The starting design is a nanobody set against the KH type-2 domain of small ribosomal subunit protein uS3 from Bacteroides thetaiotaomicron.

Target: IRKYLNARLAKASVSRIVIERTLKLVTITVCTARPGIIIGKGGQEVDKLKEELKKVTDKDIQINIFEVK

Starting nanobody: EVQLVESGGGLVQPGGSLRLSCAASGFTVSNYDMAWFRQAPGKEREGVSGIWPRVRLTYYADSVKGRFTISSDNAKNTVYLQMNSLRPEDTAVYYCARFAKGGDVDDMEGSMDYWGKGTLVTVSS

The two are predicted to dock like this:
């Protein structure tokens, strides 16, 4: 998951990715200066990210984006 | 008719907590992306947090990260903002808003099609 996220989000100026796992949930926290690049116009990049993450895990996925200056 | 009604604002001491509610009508909250904004006196309105339920994504501005939590309750058709460790600089009118489809997340305020009336939060000793 981390290797995929690093590659997928490389252009978003990500300073930190924290991955926390429980039995049924993976929580991914992304600290970025460019949240718009991750989310995309109309949410389209978010839709793509959702589809790709479902390929690598059967757990529920929560994504938190923290904007950093 | 789409309506957003905020509640839960009030006066609180520094270090305190409040939970804001945004009751939605005219649409199903789980089908739309939602955000909280705030506007302090004499300042521009700023985005605070956002929620994208279909992809289970949340967003937090730098000034509130680690202190505020956005969530939703689909059974009540309501979005919440849990505000902890409140500071005087959090004093503002807080607004709930809904993302228009095709909105630009680099311009969150310009991407909203419906706004609530706002609820006042005052953090003061």
């Amino acid at each position: 998951i981390r290797k995929y996220l690093n590659a997928r989000l490389a252009k978003a100026s990500v300073s930190r990715i924290v991955i926390e796992r429980t039995l049924k949930l993976v929580t991914i926290t992304v600290c970025t200066a460019r949240p718009g690049i991750i989310i995309g116009k109309g949410g389209q990049e978010v839709d793509k990210l959702k589809e790709e993450l479902k390929k690598v895990t059967d757990k529920d996925i929560q994504i938190n984006i923290f904007e950093v200056k | 008719e789409v309506q957003l009604v905020e509640s839960g604002g009030g006066l609180v001491q520094p270090g305190g907590s409040l939970r804001l509610s945004c009751a939605a009508s005219g649409f199903t909250v789980s089908n739309y992306d939602m955000a909280w904004f705030r506007q302090a006196p004499g300042k521009e309105r700023e985005g605070v947090s956002g929620i994208w339920p279909r992809v289970r994504l949340t967003y937090y501005a730098d000034s509130v990260k680690g202190r505020f939590t956005i969530s939703s309750d689909n059974a009540k058709n309501t979005v919440y903002l849990q505000m902890n460790s409140l500071r005087p600089e959090d004093t503002a009118v807080y607004y709930c808003a809904r993302f228009a489809k095709g909105g630009d997340v680099d311009d969150m305020e310009g991407s909203m099609d419906y706004w609530g009336k706002g609820t006042l939060v005052t953090v003061s000793s």

CDR2 and the adjoining framework pair backbone to backbone with the target strand around Ile63 and Ile65, while CDR3 lies against the target's Gly36 to Gly42 stretch. Numbering is sequential along each chain, and residues are the binder's unless assigned to the target. All structures and binding effects here are computed, and none has been tested experimentally. Each variant is compared with the reference, the best design so far, which changes only when a variant beats it.

## Variant 1

Is Thr58→Ala predicted to strengthen or weaken the complex?

Result: Strengthen it, so this becomes the reference. Ala58 gives up a hydrogen bond to target Asn64 but keeps the backbone pairing with target Ile63 and Ile65. Nearby, Arg56 gains a salt bridge to target Asp60, and Tyr59 and Tyr60 add packing. The smaller side chain may let the strands settle together.

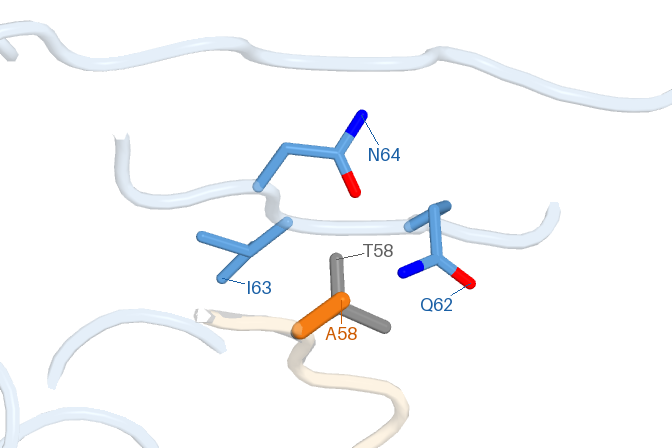
Thr58→Ala beside target Gln62, Ile63 and Asn64, with the old side chain gray, the new one orange and the target blue. Dashes in these pictures mark polar contacts in a single prediction; only those that persist from model to model count as bonds in the text.

## Variant 2

Should we expect gain, loss or no change from Leu57→Gln/Gly103→Val?

Result: A large predicted loss, with no reliable placement on the target. In the reference, Leu57 of CDR2 nestles among target Ile39, Val46, Ile63 and Ile65, and Gly103 of CDR3 makes a backbone hydrogen bond with target Gly42. A polar amide in that greasy patch or added bulk in the loop could be responsible.

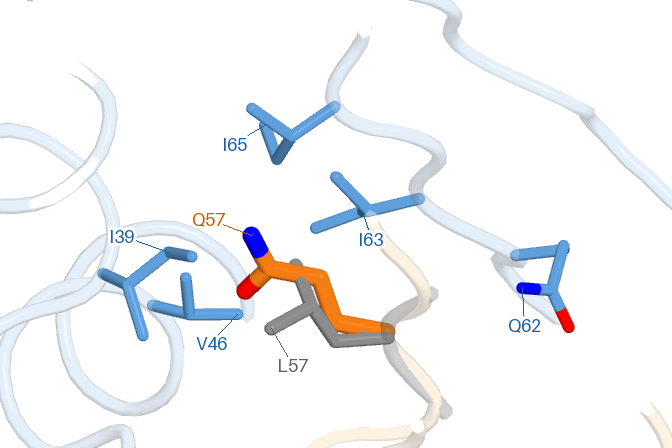
Leu57→Gln overlaid on the reference pose, near target Ile39, Val46, Ile63 and Ile65.

## Variant 3

Is Val55→Leu neutral for predicted binding?

Result: No, it is beneficial, and it joins Ala58 in the reference. The longer CDR2 side chain trades contact with target Val46 for Gly43, keeping its packing on target Asp47 and its backbone hydrogen bond to target Lys50. Leucine's reach may suit this helix surface better.

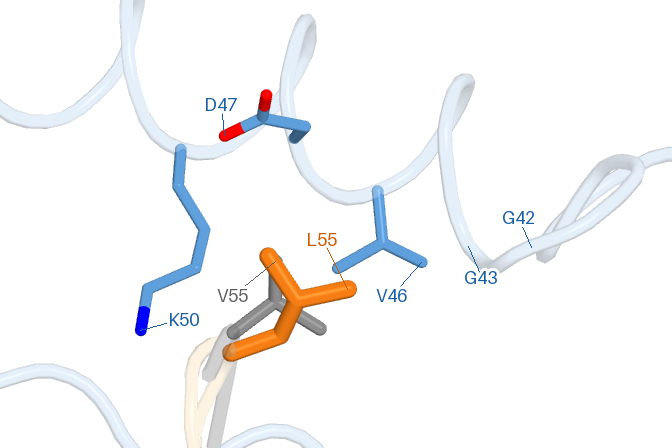
Val55→Leu beside target Gly43, Val46, Asp47 and Lys50.

## Variant 4

Does Asp33→Asn improve modeled binding?

Result: No, it makes it worse. Either residue at this CDR1 position only grazes target Gly42, though farther away Asp62 loses contact with target Lys69. The missing negative charge may matter, but the local contacts offer no explanation.

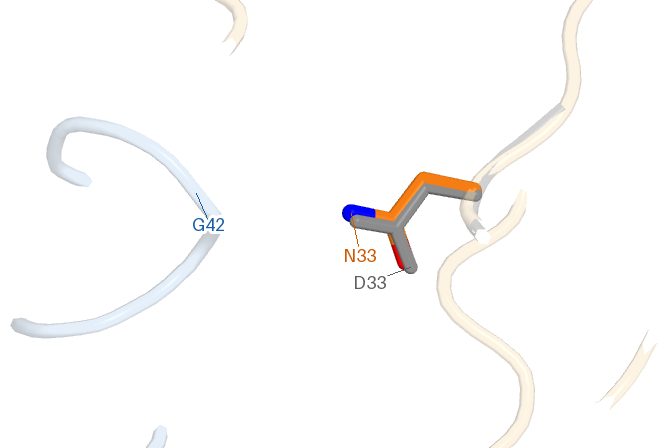
Asp33→Asn near target Gly42.

## Variant 5

How is Leu57→Phe expected to compare with the reference?

Result: Likely much impaired, and the model cannot settle on a pose. Phenylalanine is hydrophobic like leucine, but its rigid ring may not fit among the target's aliphatic side chains. Greasiness alone seems insufficient.

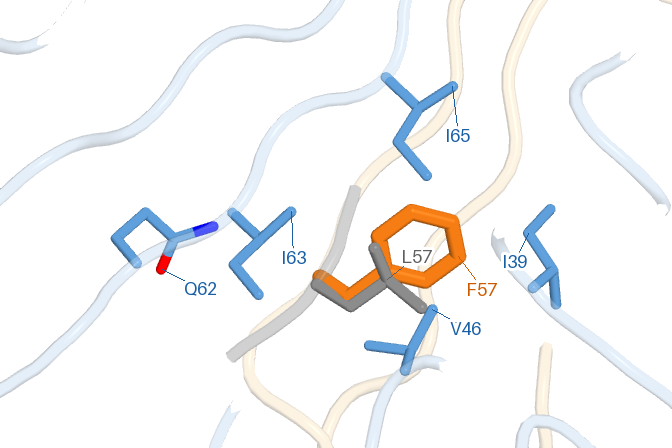
Leu57→Phe with target Ile39, Val46, Ile63 and Ile65.

## Variant 6

Does Arg56→Ser/Val105→Glu strengthen or weaken the modeled complex?

Result: Weakens it greatly. Ser56 keeps the backbone bonds and finds a hydrogen bond to target Lys50, but loses the salt bridge to target Asp60 and the packing on target Gln62. In CDR3, Glu105 loses target Pro35 and brings a charge against target Ile39. Gly103's backbone bond also goes. Either edit could account for the drop.

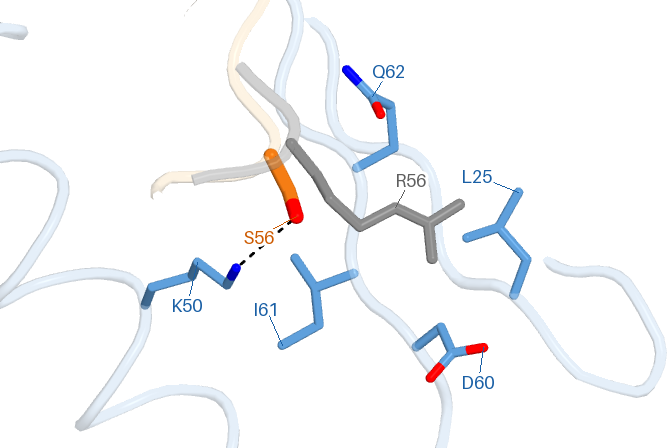
Arg56→Ser near target Lys50, Asp60 and Gln62.

## Variant 7

Is the forecast for Leu57→Asn/Asp106→Gln gain, loss or no change?

Result: A large loss, with no trustworthy pose. Asparagine is short and polar, probably a poor partner for the hydrophobic patch Leu57 fills. The other edit replaces the CDR3 aspartate that hydrogen-bonds to the backbone of target Gly36, and the two effects cannot be separated.

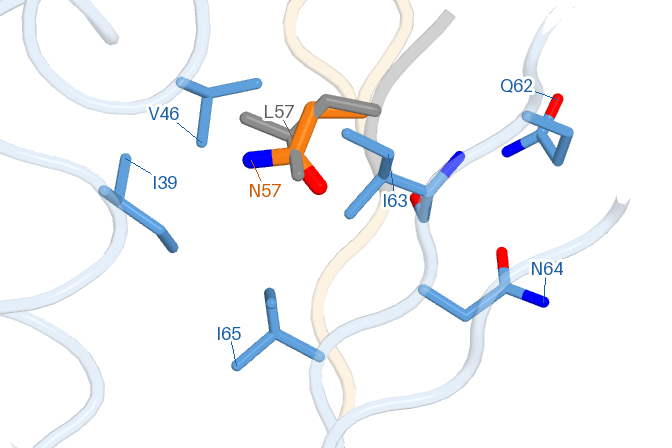
Leu57→Asn superimposed on the reference pose, near target Ile39, Val46, Ile63 and Ile65.

## Variant 8

Is Asn31→Thr a neutral change in the model?

Result: Yes, roughly neutral, and the reference stands. Neither residue makes lasting contact with the target from this CDR1 position, so swapping small polar side chains plausibly changes little.

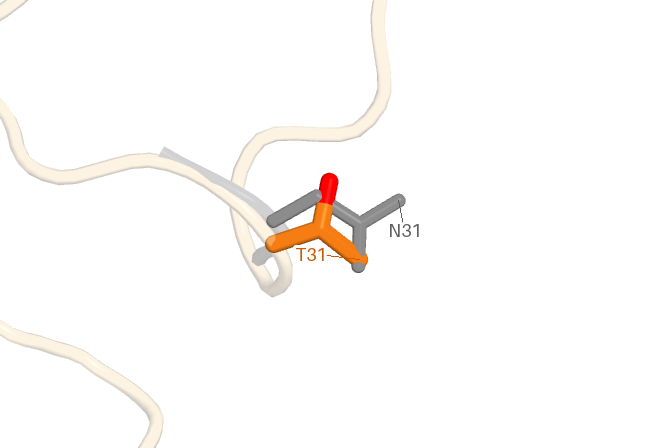
Asn31→Thr, with no target residue close enough to draw.

## Variant 9

Does Arg56→Pro/Gly102→Asn improve predicted binding?

Result: No, it makes it far worse. Pro56 retains the backbone bond with target Ile63 but loses target Asp60 and Gln62, and neighboring Leu55 shifts off target Gly43 and Asp47. Proline lacks both a charge and a backbone NH, which makes it a suspect. Asn102, like the glycine, only brushes target Lys41 and Gly42, though it could still alter CDR3's shape.

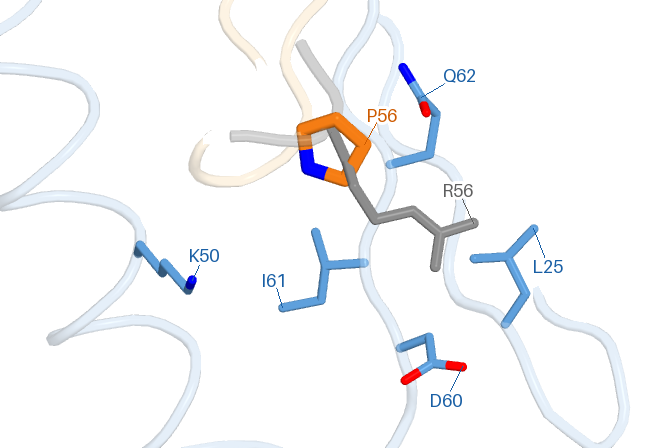
Arg56→Pro near target Lys50, Asp60 and Gln62.

## Variant 10

What binding outcome is expected for Gly103→Tyr?

Result: Likely much impaired relative to the reference. Tyrosine packs on target Gly42 and hydrogen-bonds to the backbone of target Gly43, but the backbone pairing with target Gly42 disappears. That close approach may require glycine's small size or flexibility.

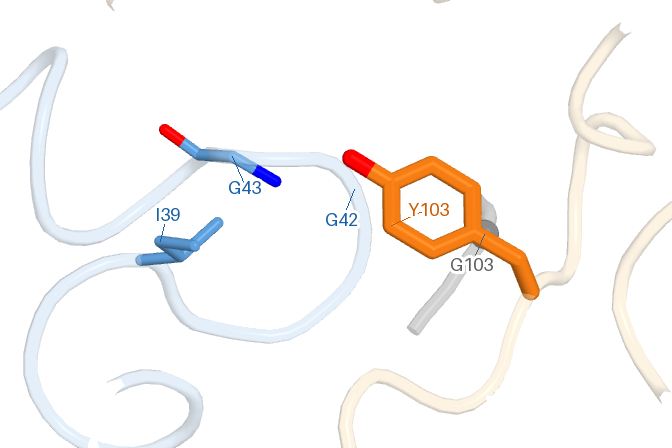
Gly103→Tyr beside target Ile39, Gly42 and Gly43.

## Variant 11

Should Asp106→Tyr strengthen or weaken the predicted complex?

Result: Weaken it. The ring rests on target Gly36 where aspartate hydrogen-bonded to the backbone, and Gly103 loses its bond with target Gly42. A small carboxylate may suit this spot because the first turn of a helix offers free NH groups.

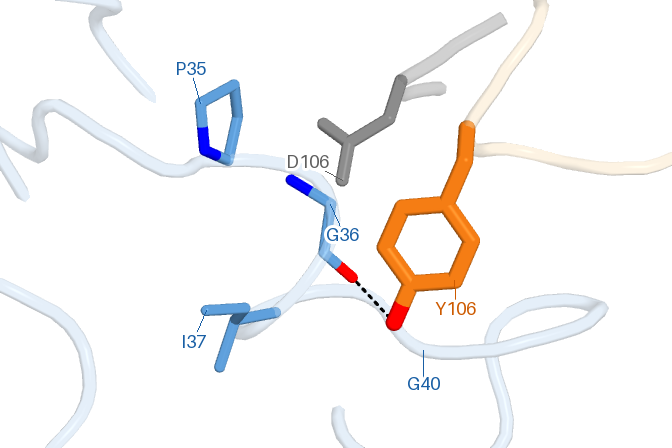
Asp106→Tyr near target Pro35, Gly36 and Ile37.

## Variant 12

Does the model give gain, loss or no change for Leu57→Ile?

Result: A large loss, and no dependable pose. Isoleucine matches leucine in size and greasiness but branches closer to the backbone. The patch around target Ile39 and Val46 therefore appears selective for shape.

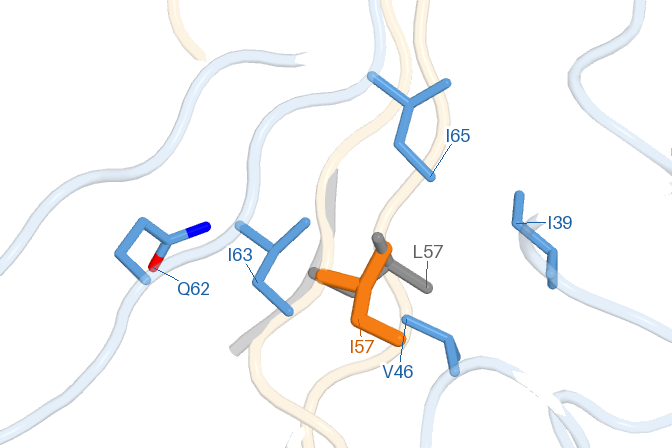
Leu57→Ile with target Ile39, Val46, Ile63 and Ile65.

## Variant 13

Is Tyr32→Ala/Ala100→Arg neutral as far as computed binding goes?

Result: No, it is beneficial, and both edits enter the reference. Neither position, in CDR1 and CDR3 respectively, holds a steady target contact before or after. The contacts leave the gain unexplained, and neither edit can be credited alone.

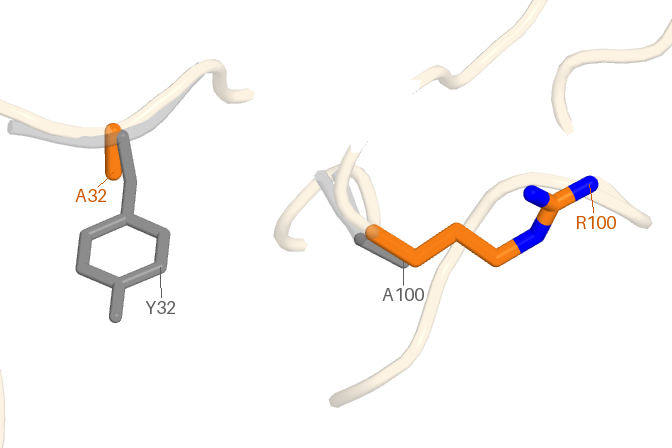
Tyr32→Ala/Ala100→Arg, with no target residue near enough to show.

## Variant 14

Is Tyr59→Phe expected to improve binding?

Result: No, it is roughly neutral, so Tyr59 stays. The CDR2 ring still packs on target Pro35, Ile65 and Glu67, and adds target Ile39. The hydroxyl's bond to target Glu67 is gone, while Asp62 and Lys65 gain hydrogen bonds to that residue. The hydroxyl looks dispensable.

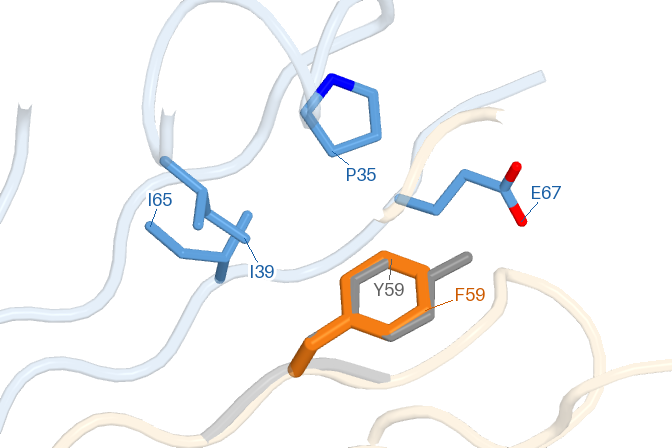
Tyr59→Phe among target Pro35, Ile39, Ile65 and Glu67.

## Variant 15

Where do the predictions place Tyr59→Arg relative to the reference?

Result: Likely much impaired, with the pose left uncertain. Arginine could in principle pair with target Glu67, but it removes the ring lying on target Pro35 and Ile65. Since phenylalanine is tolerated, aromatic packing is probably what counts.

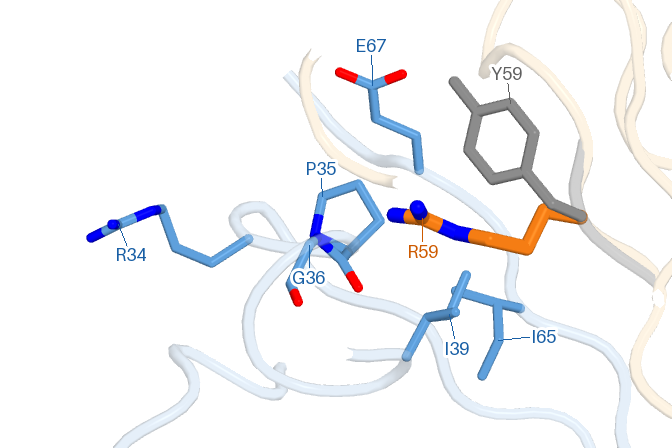
Tyr59→Arg laid onto the reference pose, near target Arg34, Pro35, Ile65 and Glu67.

## Variant 16

With Ala32 and Arg100 present, does Asp106→Tyr strengthen or weaken the modeled complex?

Result: Weakens it again. Tyrosine packs on target Gly36 and this time hydrogen-bonds to the backbone of target Ile37. That apparently does not make up for aspartate's bond to target Gly36.

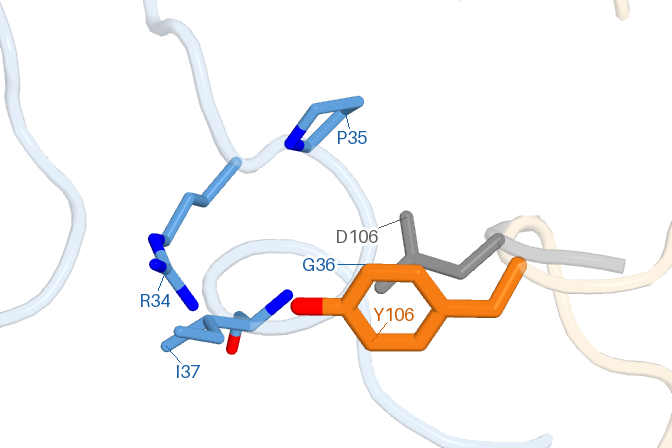
Asp106→Tyr beside target Pro35, Gly36 and Ile37.

## Variant 17

On the same reference, is Leu57→Ile a predicted gain, loss or no change?

Result: Again a large loss. Here a pose does emerge: isoleucine keeps target Val46 and Ile63 but misses Ile39 and Ile65, while Asp104 picks up target Lys41. This supports the inference that leucine's shape is needed to span the patch.

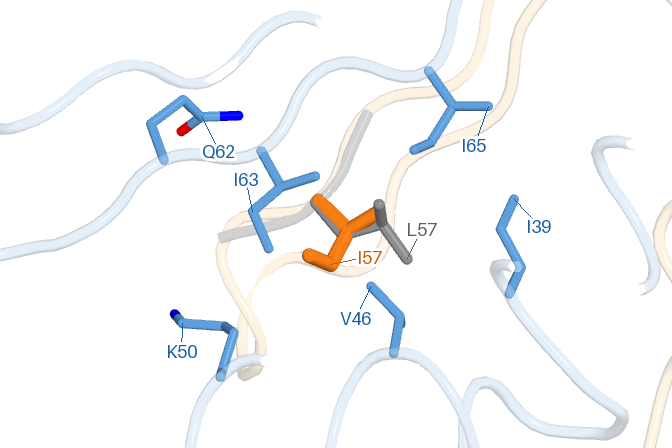
Leu57→Ile with target Ile39, Val46, Ile63 and Ile65.

## What the predictions favor

The best design is variant 13, carrying Tyr32→Ala/Val55→Leu/Thr58→Ala/Ala100→Arg. It is predicted to bind far better than the start, with a confidently modeled interface.

Final nanobody: EVQLVESGGGLVQPGGSLRLSCAASGFTVSNADMAWFRQAPGKEREGVSGIWPRLRLAYYADSVKGRFTISSDNAKNTVYLQMNSLRPEDTAVYYCARFRKGGDVDDMEGSMDYWGKGTLVTVSS

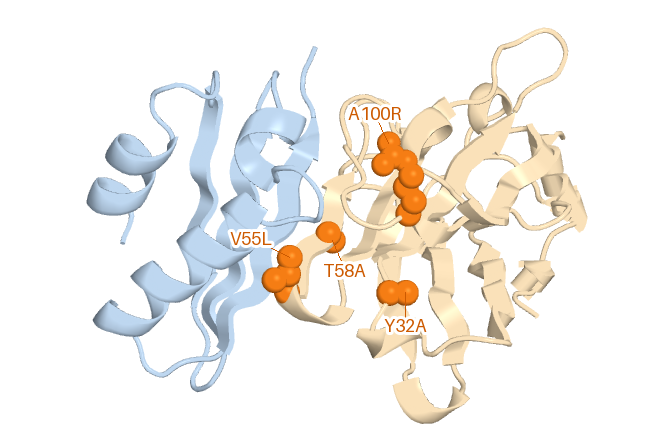
The final complex, with the target pale blue, the binder pale orange and side chains that differ from the start as orange spheres.

The predictions favor a binder whose backbone at 56, 58 and 60 pairs with the target strand from Ile63 to Glu67. On that scaffold they favor leucine at 57 in the hydrophobic patch, an aromatic ring at 59 over target Pro35 and Ile65, alanine over threonine at 58, and leucine over valine at 55. In CDR3 they favor Gly103 against target Gly42 and Asp106 at target Gly36.

Arg56, reaching target Asp60, and hydrophobic Val105 look worth keeping, though each is changed only alongside another edit. Asp33 and the Ala32/Arg100 pair are preferred for unclear reasons. The changes to avoid are polar, aromatic or differently branched residues at 57, arginine at 59, and bulky rings at 103 or 106.